Target, human probable carboxypeptidase X1 (CPXM1): TGCPPLGLESLRVSDSRLEASSSQSFGLGPHRGRLNIQSGLEDGDLYDGAWCAEEQDADPWFQVDAGHPTRFSGVITQGRNSVWRYDWVTSYKVQFSNDSRTWWGSRNHSSGMDAVFPANSDPETPVLNLLPEPQVARFIRLLPQTWLQGGAPCLRAEILAC

Starting binder, a nanobody: EVQLLESGGGEVQPGGSLRLSCAASGFTFSHAAISWYRQAPGKQREWVSHIQTGGRTKYAESVKGRFTISRDNAKNTLYLQMSSLRAEDTAVYYCARHEWPRGYDFDYWGQGTLVTVKP

Folding the sequences together gives this model.
């Protein structure tokens, strides 16, 4: 609960440390998945205010490489900031890895199953989810499970880490 | 499937008015920006107006002050109120849902409605 932001919003985490399973376009790529990032307001702006996976992506994920073993404690998400299209993720799972190959999930202690976190219901309001237990890992993935009906999985995020 | 269907075109005298409608289905209308485009015979399709997700409107310079775009989210319908029509406004008018990035990847267009302003 007391862990500070890792630095997606502040740009401390560089674009090269952000990856995703897919993106609808460059202007909706993982480098746009940063909390509070804003869309362009002019018709010629090529950057929107979220990462959005392709609509046909059956297993979307957004990944952050912290660069070293890091104690992850929480996730903050927002929907898509856009003058063109509102979209948002409504629930997601979280996974961790030390090598980006072998992944384990954040668990719901009561069920023993992967925890599913409620996410967003509008384009802007941030939603905080604390992990049931902090996890030490280098990589963290957000895996959208549900999103706005008729839309696409789109998000902006910040990670809380010590 | 996304569908867009324009209506309201017709013949009109110079200085006259028409209101075009675009009925939308197959997506959440209020969550997307929608535009009007037009294409005169022998010319390239040109942008006329759009209304953004937050309701802000924009217009091409050639129609500013004469045309008004609006939307009725309850009826899933986009409108273009045209007034002070000129011969140069003769064209097939299309509505289009914006796909981002704008300008070249509009995946969804209507069939068009013809507006003829008599000489």
């Amino acid at each position: 609960t007391g862990c500070p932001p890792l630095g997606l919003e502040s740009l401390r985490v560089s674009d090269s440390r952000l990856e995703a399973s897919s993106s609808q376009s460059f202007g909706l790529g993982p480098h746009r998945g940063r909390l509070n990032i804003q869309s362009g307001l002019e018709d010629g702006d090529l950057y929107d205010g979220a990462w959005c996976a392709e609509e046909q992506d059956a297993d979307p994920w957004f990944q952050v490489d912290a660069g070293h073993p890091t104690r992850f404690s929480g996730v903050i998400t927002q929907g898509r900031n856009s003058v063109w299209r509102y979209d948002w993720v409504t629930s997601y799972k979280v996974q961790f890895s030390n090598d980006s190959r072998t992944w384990w999930g954040s668990r719901n202690h009561s069920s023993g199953m992967d925890a599913v976190f409620p996410a967003n219901s509008d384009p802007e309001t941030p939603v905080l989810n604390l992990l049931p237990e902090p996890q030490v890992a280098r990589f963290i993935r957000l895996l959208p499970q549900t999103w706005l009906q008729g839309g696409a999985p789109c998000l902006r995020a910040e990670i809380l880490a010590c | 499937e996304v569908q867009l269907l324009e209506s309201g075109g017709g013949e009109v005298q110079p200085g006259g008015s028409l209101r075009l409608s675009c009925a939308a289905s197959g997506f959440t209308f209020s969550h997307a920006a929608i535009s009007w485009y037009r294409q005169a015979p022998g010319k390239q399709r040109e942008w006329v107006s759009h209304i953004q997700t937050g309701g802000r409107t924009k217009y091409a310079e050639s129609v500013k002050g004469r045309f008004t775009i609006s939307r009725d989210n309850a009826k899933n319908t986009l409108y273009l109120q045209m007034s002070s029509l000129r011969a140069e406004d003769t064209a097939v008018y299309y509505c289009a849902r914006h796909e981002w990035p704008r300008g070249y990847d509009f995946d969804y267009w209507g069939q068009g409605t013809l507006v003829t302003v008599k000489p």

The site on CPXM1 is made of loops. One stretch supplies R80, S82, V83, W84, R85, Y86 and W88, and a more acidic one supplies L41, D43, D45, L46, Y47 and D48. Target S25, G27, L28, L148 and G150 complete the surface. Numbering runs sequentially along each chain and follows no antibody scheme. All structures and binding effects here are predictions, not experimental measurements.

Each design is made from the incumbent, the best so far, and compared with it. The first incumbent is the starting nanobody, which cannot be placed reliably on the target.

The first design makes the substitution W100Y in CDR3, where the tryptophan's partners are unknown. Predicted affinity is about the same, and the start remains the incumbent. The smaller, more polar aromatic leaves the placement uncertain, so there are no contacts to interpret.

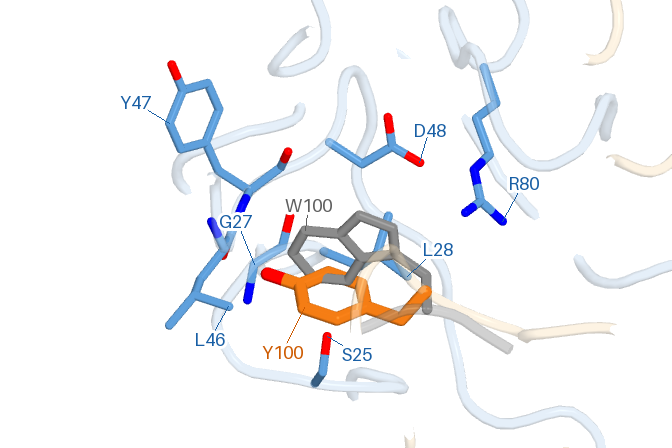
W100Y near target L28, L46, Y47 and D48, with the old side chain gray, the new one orange and target residues blue. The close-ups each come from a single predicted structure, whose polar contacts are dashed; the text goes by what most predictions agree on, which may be fewer bonds.

W100I and R102V together replace two CDR3 residues, neither with defined contacts, by branched aliphatic ones. The modelled interaction is essentially unchanged, and neither substitution is kept. The nanobody still has no dependable position on the target.

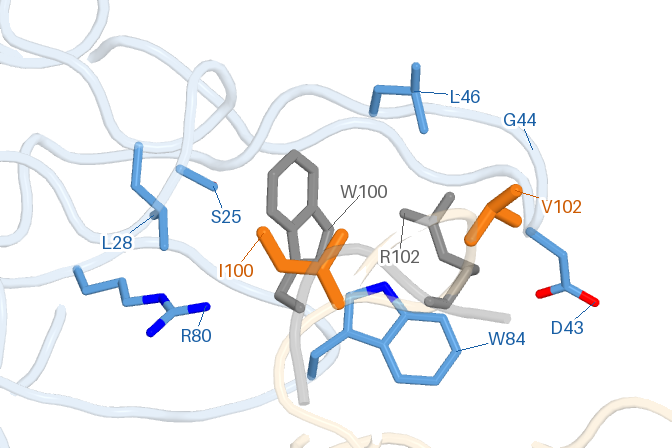
W100I and R102V with target D43, L46, R80 and W84.

Another design pairs A33V in CDR1 with W100Y, again without known partners for the old residues. The result is a predicted loss, so the start stays. Because W100Y alone is neutral, suspicion falls on the bulkier valine, although the complex is too uncertain to show why.

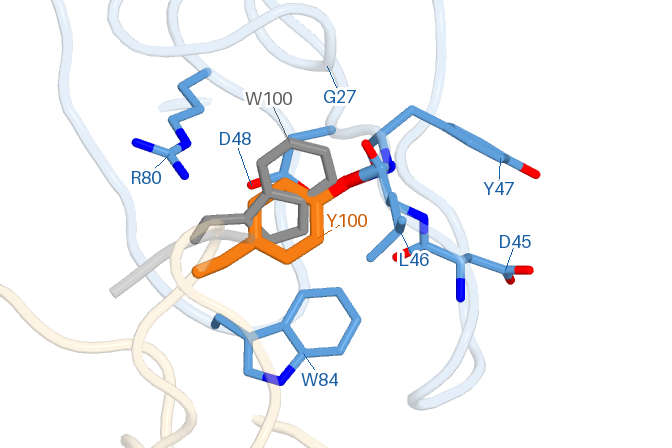
W100Y, from the design that also carries A33V, with target L46, Y47, D48 and W84.

Next, A32Y in CDR1 accompanies W100F, with the contacts of both old residues undefined. Predicted affinity is higher, and this design becomes the incumbent. The nanobody now has a credible placement, with Y32 against target R85 and F100 against target L46 and W84. An aromatic ring suits both the flat, charged end of an arginine and a hydrophobic patch, so this comparison cannot credit either substitution alone.

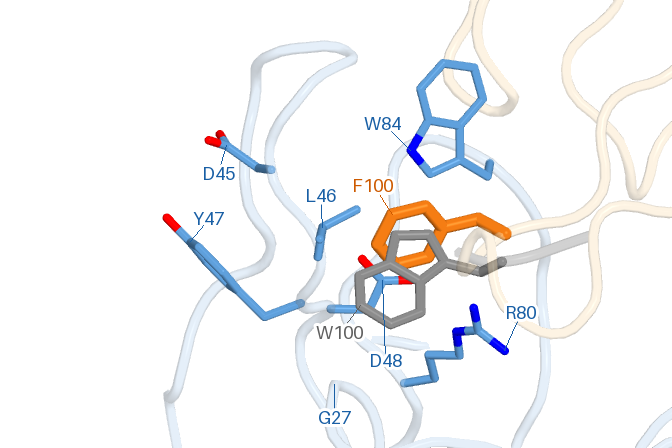
W100F, from the design that also carries A32Y, with target L46, Y47, D48 and W84.

S30N and Y32A both alter CDR1, where S30 only grazes target Y86 and Y32 rests on target R85. A large predicted loss follows, and the incumbent stands. The placement becomes unreliable again even though F100 remains. Removal of the tyrosine ring is the likelier cause, but S30N is not tested separately.

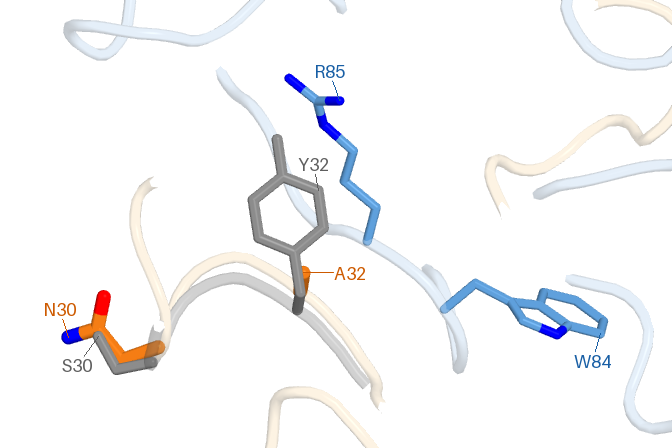
Y32A and S30N with target W84 and R85.

Y32A is then combined with A33L. In the incumbent, Y32 meets target R85, while A33 lies against target W84 and shares a backbone-to-backbone hydrogen bond with it. The modelled interaction gets much weaker, and both substitutions are dropped. No trustworthy contacts remain. The recurrence of Y32A points toward the tyrosine, though leucine may also crowd a spot where the backbones meet, which would fit the earlier loss with A33V.

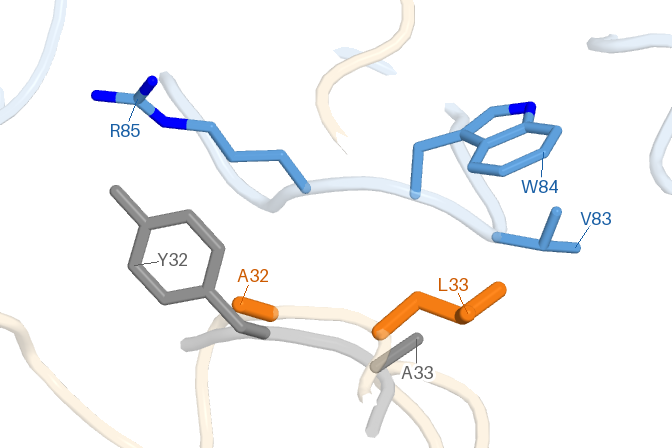
A33L and Y32A with target V83, W84 and R85.

In CDR2, H50R replaces a histidine that only just reaches target D43 and W84. Predicted affinity is far higher, and R50 joins Y32 and F100 in the incumbent. The arginine forms a salt bridge with D43 and lies against W84, so its length and positive charge probably let it serve an acid and an aromatic at once. Elsewhere, binder T53 gains a hydrogen bond to the backbone of target S82 and contact with target V83. Binder E99 also comes near target E55, a potentially repulsive pairing.

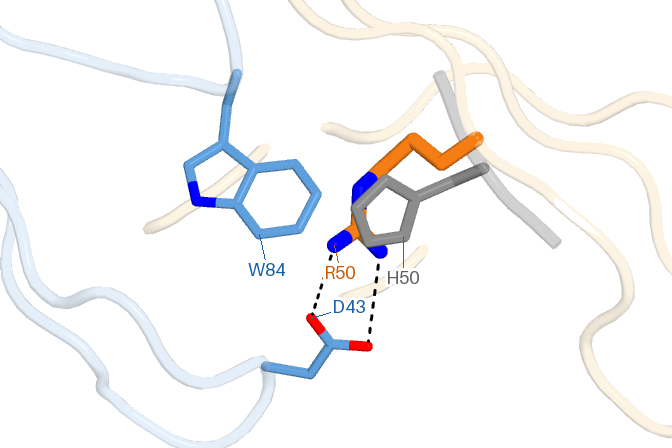
H50R with target D43 and W84.

T53L changes a CDR2 threonine whose hydroxyl bonds to the backbone of target S82 and V83, and which touches target V83, R85 and Y86. There is no clear predicted gain or loss, so T53 stays. Leucine gives up the hydroxyl's bonds, keeps a backbone-to-backbone bond with V83 and adds contact with target W84. That packing may offset the cost, as may new hydrogen bonds from binder K58 and Y104 to the target backbone at L41 and D43, respectively.

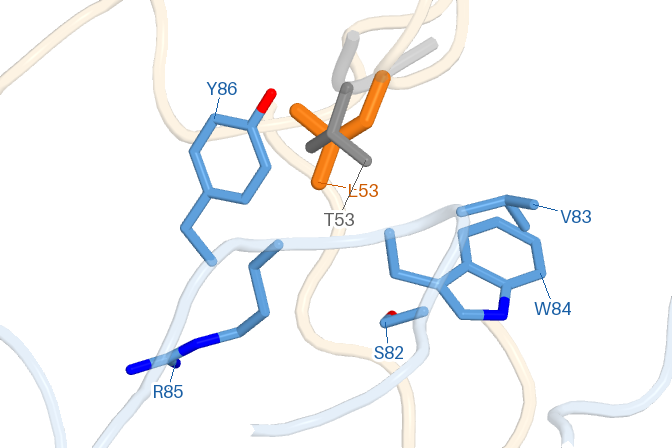
T53L with target S82, V83, W84, R85 and Y86.

The neighbouring substitution Q52I replaces a glutamine that leans on target V83. Predicted affinity hardly moves, and the incumbent is retained. Isoleucine touches the same valine, suggesting that greater hydrophobicity alone adds little here. In CDR3, R102 gains a salt bridge with target E55 but also approaches the like charge of target R85.

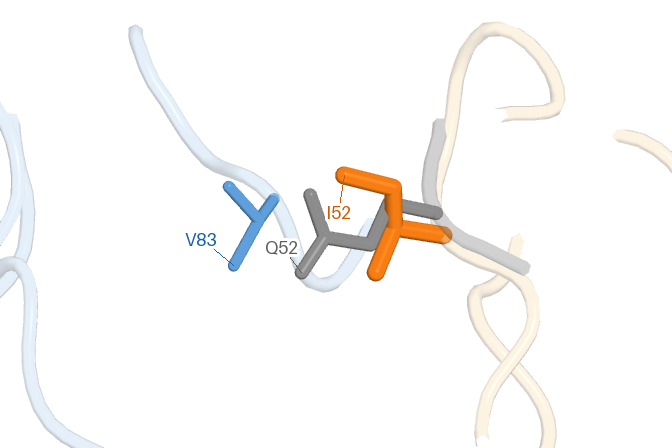
Q52I with target V83.

Q52F puts an aromatic ring in place of that same glutamine beside target V83. The modelled interaction is about as strong as before, and Q52 remains. Phenylalanine reaches target W84 as well as V83, while binder K58 and R102 form salt bridges with target E42 and D43, respectively. These added contacts do not explain the flat result, a reminder that a busier interface need not rank higher.

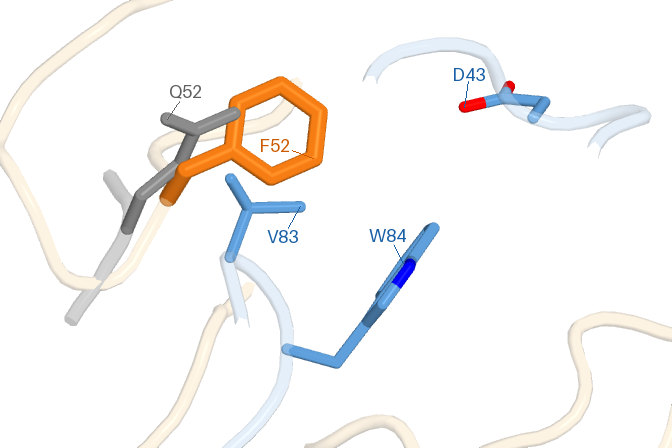
Q52F with target D43, V83 and W84.

With Q52Y, the glutamine on target V83 gives way to a ring bearing a hydroxyl. This brings a slight predicted gain, and Y52 is carried forward. Like phenylalanine, tyrosine contacts target V83 and W84, but it also hydrogen-bonds to target D43. Neither isoleucine nor phenylalanine can make that bond, so it plausibly supplies the small advantage. Binder R56 also gains a hydrogen bond to the backbone of target L41.

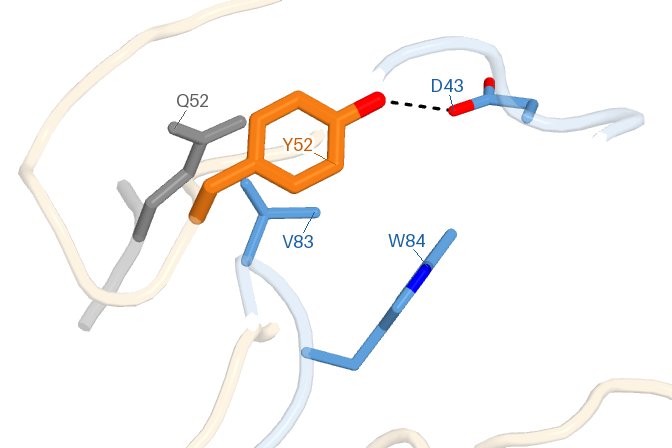
Q52Y with target D43, V83 and W84.

F100W enlarges the CDR3 ring that now sits among target L46, Y47, D48 and W84. Predicted affinity stays level, and the incumbent keeps F100. Tryptophan has the same neighbours and adds a hydrogen bond from its backbone to target R80. This patch apparently accepts either ring, which indirectly supports Y32 as the more important half of the earlier A32Y and W100F pair.

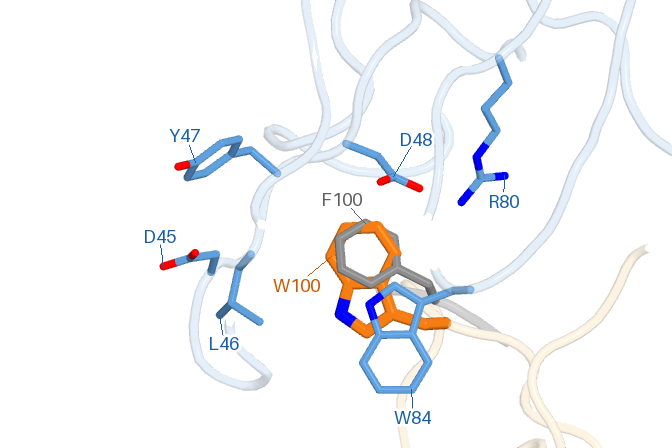
F100W with target L46, Y47, D48, R80 and W84.

T53N exchanges one polar side chain for another. In this incumbent, the threonine bonds to the backbone of target S82 and V83 and touches target V83, W84 and Y86. The modelled interaction is little changed, so T53 is retained. Asparagine preserves the packing, the bond to S82 and the backbone-to-backbone bond with V83, but loses the side-chain bond to V83. Since leucine is tolerated too, backbone pairing and packing probably matter more here than the particular side chain.

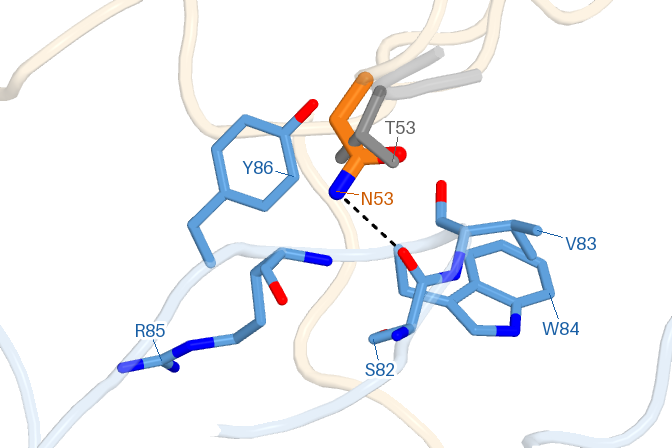
T53N with target S82, V83, W84 and Y86.

R102L replaces a CDR3 arginine that merely brushes target L46. The modelled interaction gets stronger, and the design becomes the incumbent. Leucine settles against target D43 and W84, probably trading a flexible, little-used charge for useful packing around the tryptophan. Valine at this position brings no predicted gain in the earlier design, but it is shorter, comes with W100I and sits in a nanobody without a settled placement.

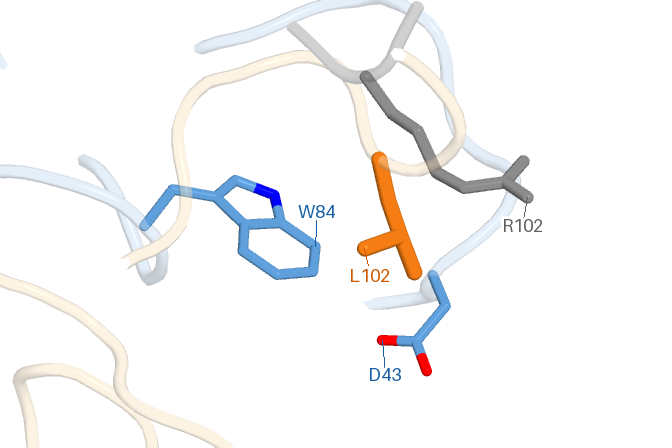
R102L with target D43 and W84.

That design is the best overall. It carries A32Y, H50R, Q52Y, W100F and R102L, its interface is modelled with confidence, and its predicted affinity is far higher than that of the start.

Final sequence: EVQLLESGGGEVQPGGSLRLSCAASGFTFSHYAISWYRQAPGKQREWVSRIYTGGRTKYAESVKGRFTISRDNAKNTLYLQMSSLRAEDTAVYYCARHEFPLGYDFDYWGQGTLVTVKP

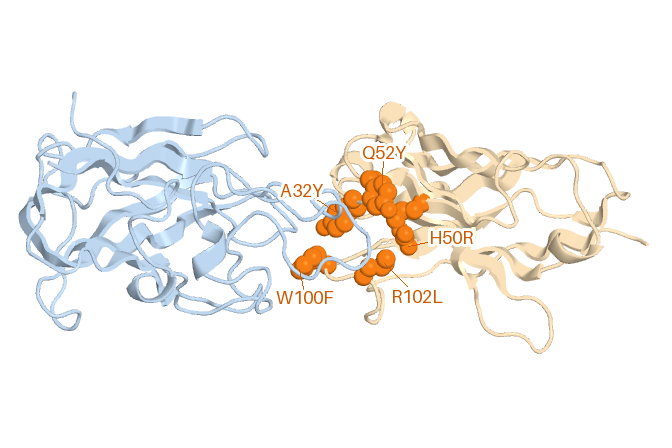
The whole final complex, with the target pale blue, the binder pale orange and side chains that differ from the start as orange spheres.

The predictions favor a binder that surrounds target W84 while giving target D43 polar partners. The clearest preference is for a long, positive side chain at binder position 50, where arginine does both. Leucine at 102 adds hydrophobic packing, and tyrosine at 52 offers a slight further benefit, probably through its hydroxyl. Binder H98 also touches W84, and binder K58 forms a salt bridge with D43. Target R85 is met by an aromatic residue, binder Y32, and an acidic one, binder E99. At binder position 100, either phenylalanine or tryptophan can cover the patch around target L46 and Y47.

The predictions also favor keeping the backbone hydrogen bonds from binder H31, A33 and T53 to target Y86, W84 and V83, respectively. Position 53 tolerates threonine, leucine or asparagine. The changes to avoid are stripping the ring from position 32 and enlarging the alanine at 33, though both warnings rest on designs with paired substitutions.